The target was thioredoxin from Annandia, or possibly one domain of it; thioredoxins are small redox proteins. The site took in a strand, a nearby helix and adjoining loop residues, and it mixed aromatic and aliphatic side chains with several lysines.

Target sequence: MSKKNKNIINVENDNIDIILKKSNKLILLDFWASWCNPCKIQLSIIEEIYIEYYKKIEIYKINIDYNKNTVLKYNIKSIPTIFFFKCKKLLYKTNGIKNKKDLCNLINKFSEF

The binder was a nanobody, which started as: QVQLQESGGGLVQAGGSLRLSCAASGRTLSDYSMGWFRQAPGKEREFVAAISRSGGSTYDADSVKGRFAISRDNAKNTVYLQMNSLKPEDTAVYYCAALRHDGLATVPQFYDYWGQGTQVTVSS

Predicted starting complex, target first:
């Protein structure tokens, strides 16, 4: 079985708002940084989820060092942080590592909206 | 399992302040993220603010940002909504809600337990 982690887009230059405007799908945002070891654990979980859920959800990685205006706009105070958006509306935010079971439950719940 | 009761609503002049309280019984709130929602007549329930189980993270709706502040006191098993600079469009029934998760949800369907609501009326 192959993993498709290269299909998860790193967003740079504060471009996430453009992406949010164009999409009607459920969007997961993963706020991270290269110096953040817990973020690597979260990324591994998100990659497993994406293999299973890529038809239902768009996933984007937001490196906080290259998206400083986005960090200010959403008041990101810790990483990893996960946001769920749909139709430009924030549905859910959470801080710290979230396991696969919890994230999949959230994806399934929000897919009904 | 947890029962929620809002209080502190009433009639207030535009520009005034109110502090809403949400007291819990049956279970400690320390296991719950909490939210405030409001509903004006003929409209759907609208997100106002949410707070994490510990109180370390909050999120406010754009319409109330800078004017309302959610807080909690887990020792008193109570959640608060400080409402400043009130406007007539803030008139609604305000509900507190509890979610047994660590995250902050903005969607009413996510919340497991709800209070009965308290009326806030802001006159011009």
């Amino acid at each position: 079985m192959s993993k498709k982690n290269k299909n998860i887009i790193n967003v740079e230059n504060d471009n996430i708002d453009i992406i949010l405007k164009k999409s009607n799908k459920l969007i997961l945002l993963d706020f991270w940084a290269s110096w953040c070891n817990p973020c690597k654990i979260q990324l591994s979980i998100i990659e497993e989820i994406y293999i299973e859920y890529y038809k239902k959800i768009e996933i984007y990685k937001i490196n906080i060092d290259y998206n400083k205006n986005t960090v200010l706009k959403y008041n990101i105070k810790s990483i990893p942080t996960i946001f769920f958006f749909k139709c430009k509306k924030l549905l859910y935010k959470t801080n710290g590592i979230k396991n696969k079971k919890d994230l999949c439950n959230l994806i399934n719940k929000f897919s009904e909206f | 399992q947890v029962q929620l009761q809002e209080s502190g609503g009433g009639l207030v002049q535009a520009g005034g302040s109110l502090r809403l309280s949400c007291a819990a019984s049956g279970r400690t709130l320390s296991d719950y993220s909490m939210g405030w929602f409001r509903q004006a007549p003929g409209k759907e329930r609208e997100f106002v603010a949410a707070i994490s189980r510990s109180g370390g993270s909050t999120y406010d709706a754009d319409s109330v940002k800078g004017r309302f502040a959610i807080s909690r006191d887990n020792a008193k098993n109570t959640v608060y909504l400080q409402m400043n600079s009130l406007k007539p469009e803030d008139t609604a029934v305000y509900y507190c809600a509890a979610l047994r998760h660590d995250g902050l949800a903005t969607v009413p369907q996510f919340y497991d337990y709800w209070g009965q609501g308290t009326q806030v009326t802001v006159s011009s």

Numbering runs sequentially along each chain and follows no antibody scheme. All structures and binding outcomes described here were computed, and none was measured.

In the starting model, the binder's CDR3 lay along the target strand from Leu90 to Lys93 and reached the helix at Leu106, Lys109 and Phe110, while CDR2 contributed Tyr59. Each design made one substitution in the working design, meaning the best up to that point.

With Leu104Met in CDR3, the predicted interaction was essentially undisturbed. Like leucine, methionine packed against target Lys93 and made a backbone hydrogen bond with it, although binder Ala105 lost its packing on target Tyr92. Either side chain could apparently cover the aliphatic stem of the lysine. Leucine stayed.

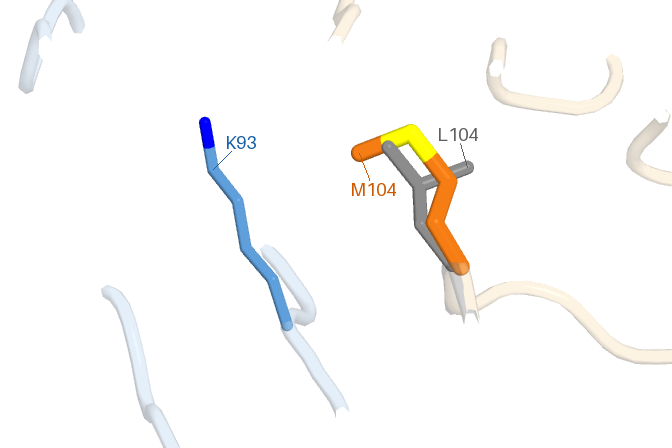
Leu104Met beside target Lys93, with the old side chain in gray, the new one in orange and the target's residues in blue. Here and below, any dashes link polar atoms that lie close in one sampled model; the text follows the consensus of the predictions, so the two can differ.

Carrying Tyr59Arg in CDR2, the binder was expected to attach far less firmly. The tyrosine had rested against target Leu90 and Lys93, and the variant could not be placed reliably on the target. Trading an aromatic surface for a positive charge next to a lysine was a plausible cause. Tyrosine was kept.

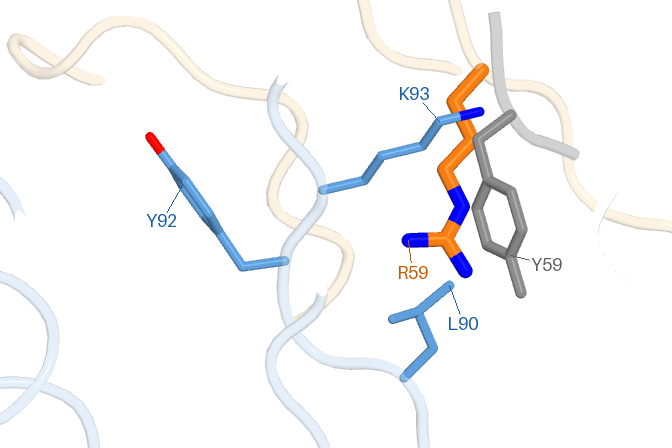
Tyr59Arg with target Leu90, Tyr92 and Lys93.

Upon Phe110Met in CDR3, the complex was predicted to form more readily. The binder's phenylalanine had contacted target Tyr92, Leu106, Lys109 and Phe110, and methionine kept all but Leu106. Elsewhere, binder Thr106 gained packing on target Leu90 and binder Val107 lost it on Leu91. A flexible hydrophobic chain may have fitted between strand and helix more easily than a rigid ring. Met110 entered the working design.

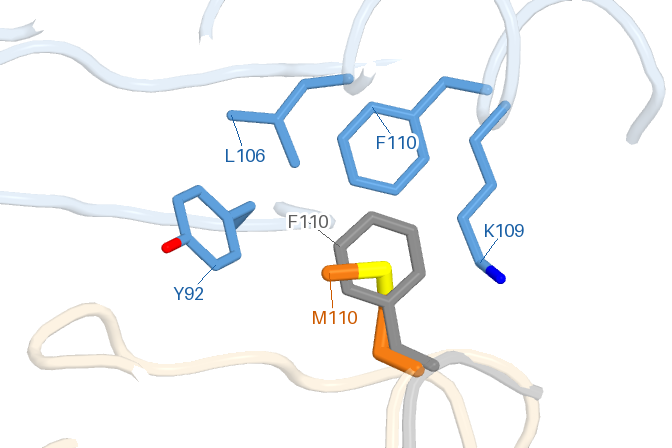
Phe110Met among target Tyr92, Leu106, Lys109 and Phe110.

Val107Tyr in CDR3 was worth a look, because it severely impaired predicted binding. Valine had leaned on target Phe113, and tyrosine reached Leu91 as well. The contacts alone did not explain the loss, though the larger ring may have strained the loop's fit. Valine remained.

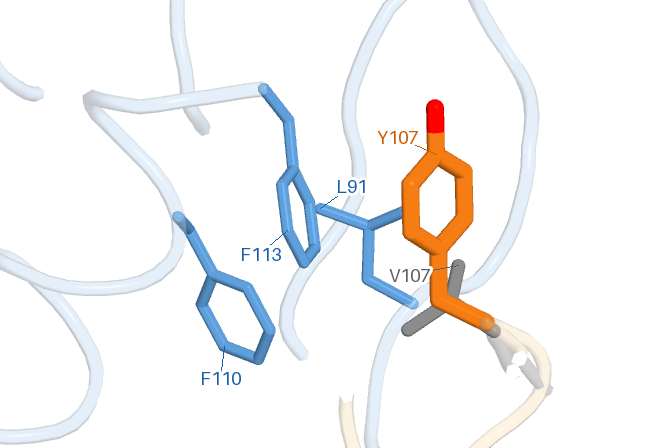
Val107Tyr near target Leu91, Phe110 and Phe113.

As for Ala105Met in CDR3, predicted binding suffered badly. The alanine methyl had sat against target Tyr92, and with methionine no dependable binding arrangement emerged. The loop probably ran too close to the strand here to admit a long side chain, so alanine was retained.

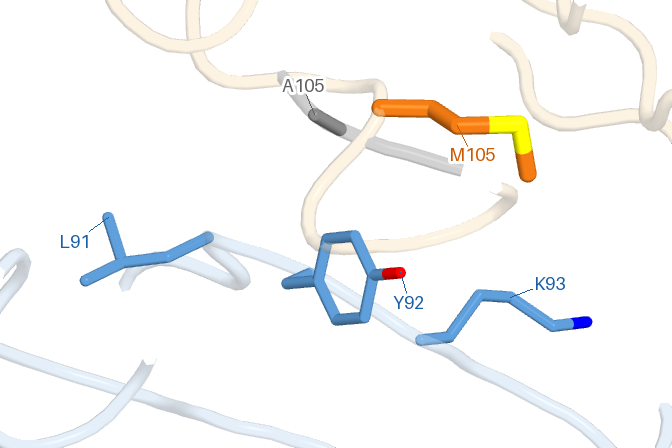
Ala105Met laid onto the earlier design's pose, with target Leu91, Tyr92 and Lys93.

Due to Gly103Leu in CDR3, the modelled interaction was heavily undermined. In the working design, glycine only grazed target Tyr92, Lys93 and Thr94, yet the leucine variant had no trustworthy position on the target. Glycine may have allowed a close approach, or a backbone conformation, that leucine could not. The substitution was dropped.

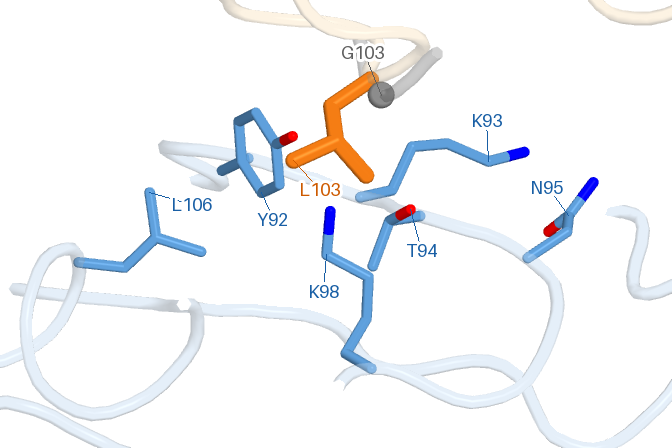
Gly103Leu laid onto the earlier design's pose, with target Tyr92, Lys93, Thr94, Asn95, Lys98 and Leu106.

Carrying Thr58Gly in CDR2, the binder was predicted to attach about as firmly as before. Both residues made only glancing contact with target Lys93, which suggested that the threonine side chain contributed little to the interface. The working design kept it.

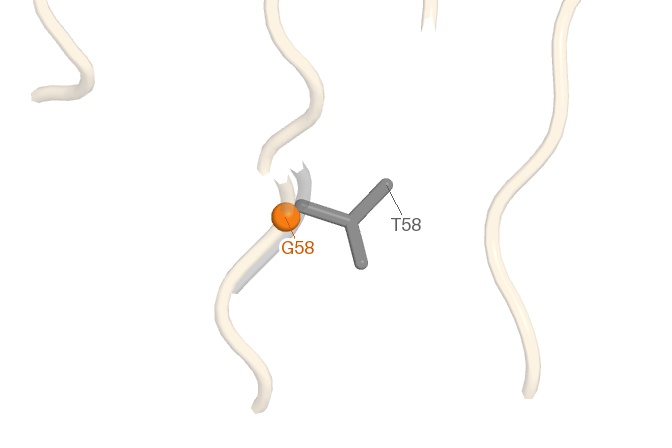
Thr58Gly, with no target residue close enough to be drawn.

Upon Leu104Ser in CDR3, the complex formed less readily in the prediction. Serine preserved the backbone hydrogen bond with target Lys93 but gave up the packing against it. Since methionine had kept both and been tolerated, the position seemed to need a hydrophobic side chain long enough to lie along the lysine. Leucine stayed.

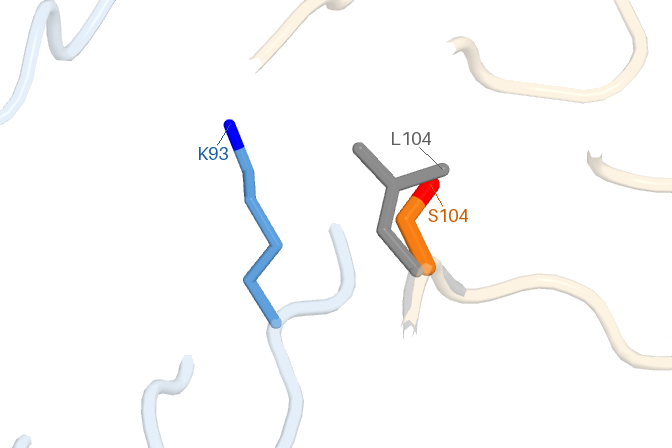
Leu104Ser beside target Lys93.

Gly103Gln merited a look, as it sharply reduced computed binding. Where glycine had brushed target Tyr92, Lys93 and Thr94, glutamine left the binder without a reliable placement. A polar side chain thus fared like the hydrophobic leucine, pointing to space or backbone geometry more than polarity. Glycine was kept.

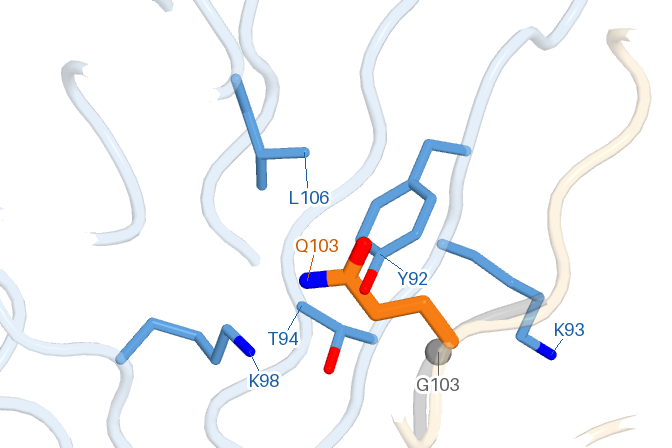
Gly103Gln laid onto the earlier design's pose, with target Tyr92, Lys93, Thr94, Lys98 and Leu106.

On the matter of Gly103Tyr, predicted binding suffered greatly. Glycine's light contact with the target strand again gave way to a complex that could not be modelled with confidence. Aliphatic, polar and aromatic replacements had all behaved alike, consistent with a tight spot, although no small side chain was tested. Glycine remained.

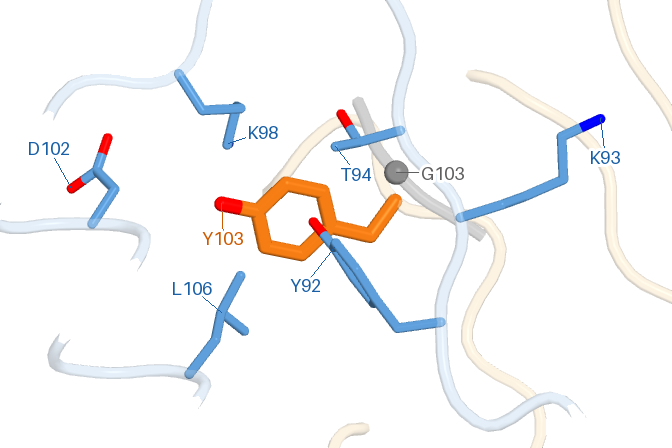
Gly103Tyr laid onto the earlier design's pose, with target Tyr92, Lys93, Thr94, Lys98, Asp102 and Leu106.

Due to Thr106Ile in CDR3, the predicted interaction was weakened. The threonine hydroxyl had hydrogen bonded to the backbone of target Leu90 and Leu91. Isoleucine packed against both leucines and kept the main-chain bond to Leu91, which binder Val107 now also touched, but it had no hydroxyl. The added hydrophobic contact apparently did not make up for leaving polar groups on the strand without their partner. Threonine was retained.

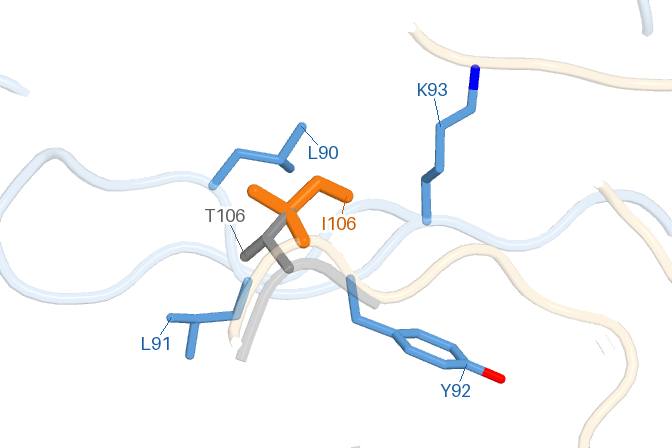
Thr106Ile along target Leu90, Leu91, Tyr92 and Lys93.

Carrying Ser57Asp in CDR2, the binder was expected to attach more firmly. Serine had scarcely reached target Lys93 and Asn95, whereas aspartate formed a salt bridge with the lysine and a hydrogen bond with the asparagine. The carboxylate likely complemented a positive charge on a residue that the binder already packed against. Asp57 joined Met110 in the working design.

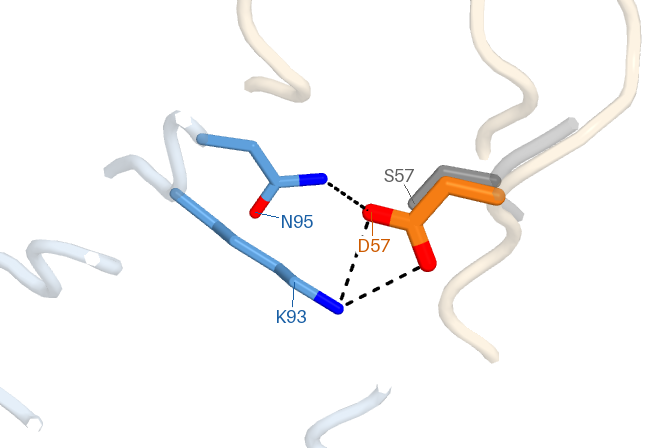
Ser57Asp facing target Lys93 and Asn95.

Upon Asp57Tyr, the modelled complex formed far less readily. Tyrosine packed against target Asn95, but the hydrogen bond to that residue and the salt bridge with Lys93 were gone. This supported the value of the negative charge, though the ring's bulk may have added to the cost. Aspartate stayed.

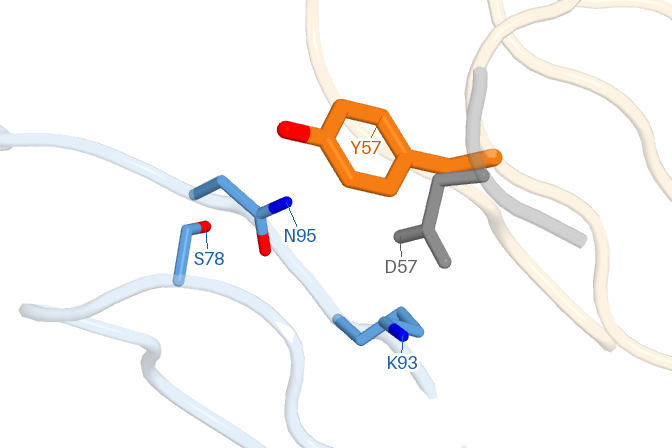
Asp57Tyr with target Ser78, Lys93 and Asn95.

Leu104Met was worth another look, now alongside Asp57 and Met110, and it scarcely moved predicted binding. Methionine again reproduced leucine's packing and backbone bond with target Lys93. Binder Ala105 lost its packing on target Tyr92, and binder Thr106 its side-chain bond to the Leu91 backbone, with no evident net cost. Leucine was kept.

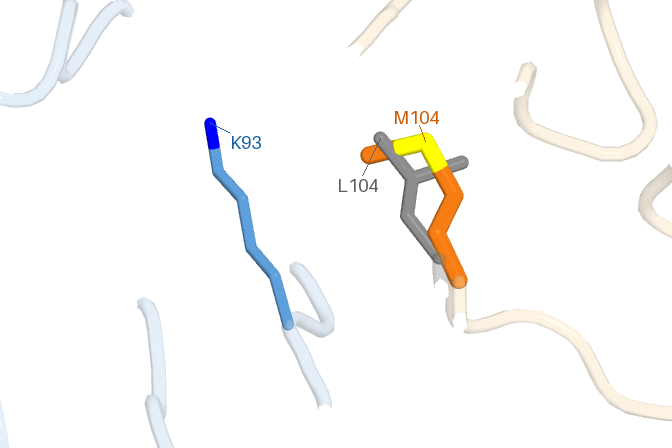
Leu104Met in the updated working design, beside target Lys93.

As for Asp102Ser in CDR3, predicted binding was largely unaffected. The salt bridge with target Lys98 became a hydrogen bond. Binder His101 gained packing on target Leu106, while binder Asp57 lost its bond to Asn95 and Ala105 its packing on Tyr92. A neutral polar partner seemed adequate for this lysine, though the other shifts may have offset one another. Aspartate remained.

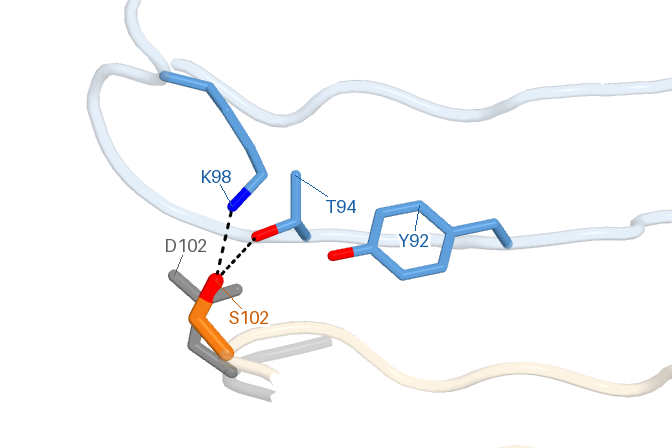
Asp102Ser near target Tyr92, Thr94 and Lys98.

Due to Leu99Gly in CDR3, the computed interaction was reinforced. Leucine had made only marginal contact with target Tyr92, and glycine had no consistent contact with the target, but binder Met110 now packed against target Leu106. The benefit was probably indirect, with the removal of bulk letting the loop settle against the helix. Gly99 was carried forward.

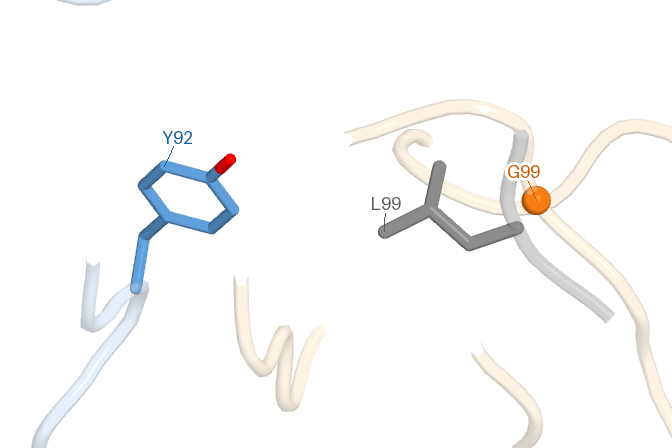
Leu99Gly near target Tyr92.

Carrying Asp31Thr in CDR1, the binder was predicted to attach with about equal firmness. Neither residue engaged the target consistently, so removing the charge presumably altered little at the interface. Aspartate was retained.

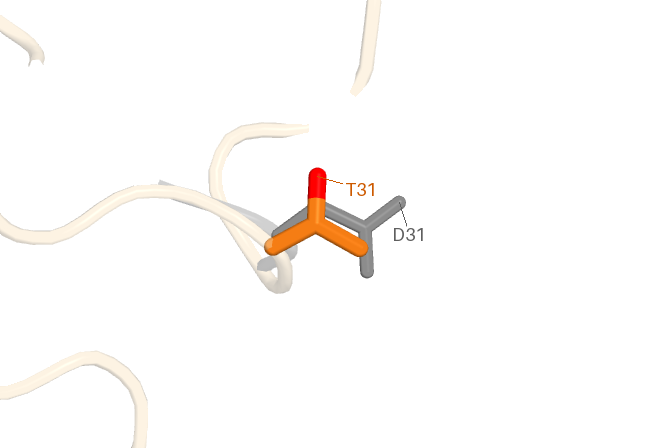
Asp31Thr, with no target residue near enough to be drawn.

The best design overall combined Ser57Asp, Leu99Gly and Phe110Met. It was predicted to bind far better than the starting nanobody, and its interface was modelled with confidence.

Final sequence: QVQLQESGGGLVQAGGSLRLSCAASGRTLSDYSMGWFRQAPGKEREFVAAISRSGGDTYDADSVKGRFAISRDNAKNTVYLQMNSLKPEDTAVYYCAAGRHDGLATVPQMYDYWGQGTQVTVSS

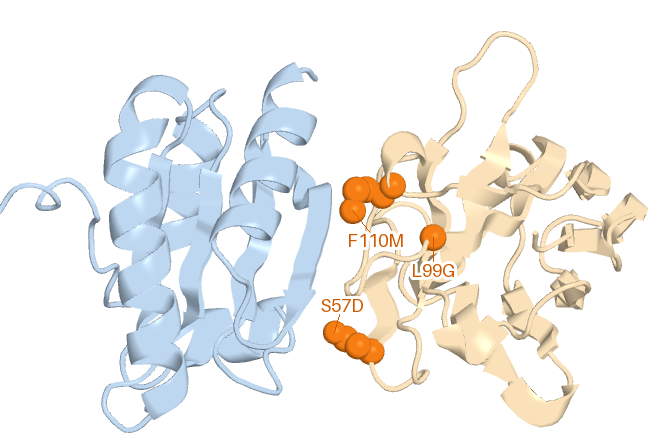
The whole final complex, with the target in pale blue, the binder in pale orange and the side chains that differ from the start as orange spheres.

Taken together, the predictions favored a CDR3 held close to the target strand, with the backbones of binder residues 104 and 106 hydrogen bonded to target Lys93 and Leu91. That stretch did best with glycine at 103, a small alanine at 105 against target Tyr92, and threonine at 106 offering its hydroxyl to the strand's backbone. Target Lys93 was best served by leucine or methionine at binder position 104 and a carboxylate at 57, with binder Tyr59 nearby on target Leu90.

Toward the helix, the predictions favored flexible, hydrophobic methionine at binder position 110, set among target Tyr92, Leu106, Lys109 and Phe110, along with glycine at 99. Compact binder Val107 and neighbouring Gln109 covered target Phe113. Binder position 102 accepted aspartate or serine opposite target Lys98, and the substitutions tried at 31 and 58 made little difference.

The models argued against bulky side chains at binder positions 57, 103, 105 and 107, a positive charge in place of Tyr59, a short polar residue at 104 and loss of the hydroxyl at 106. On this target, they favored a close backbone fit and a well-placed negative charge over added hydrophobic bulk.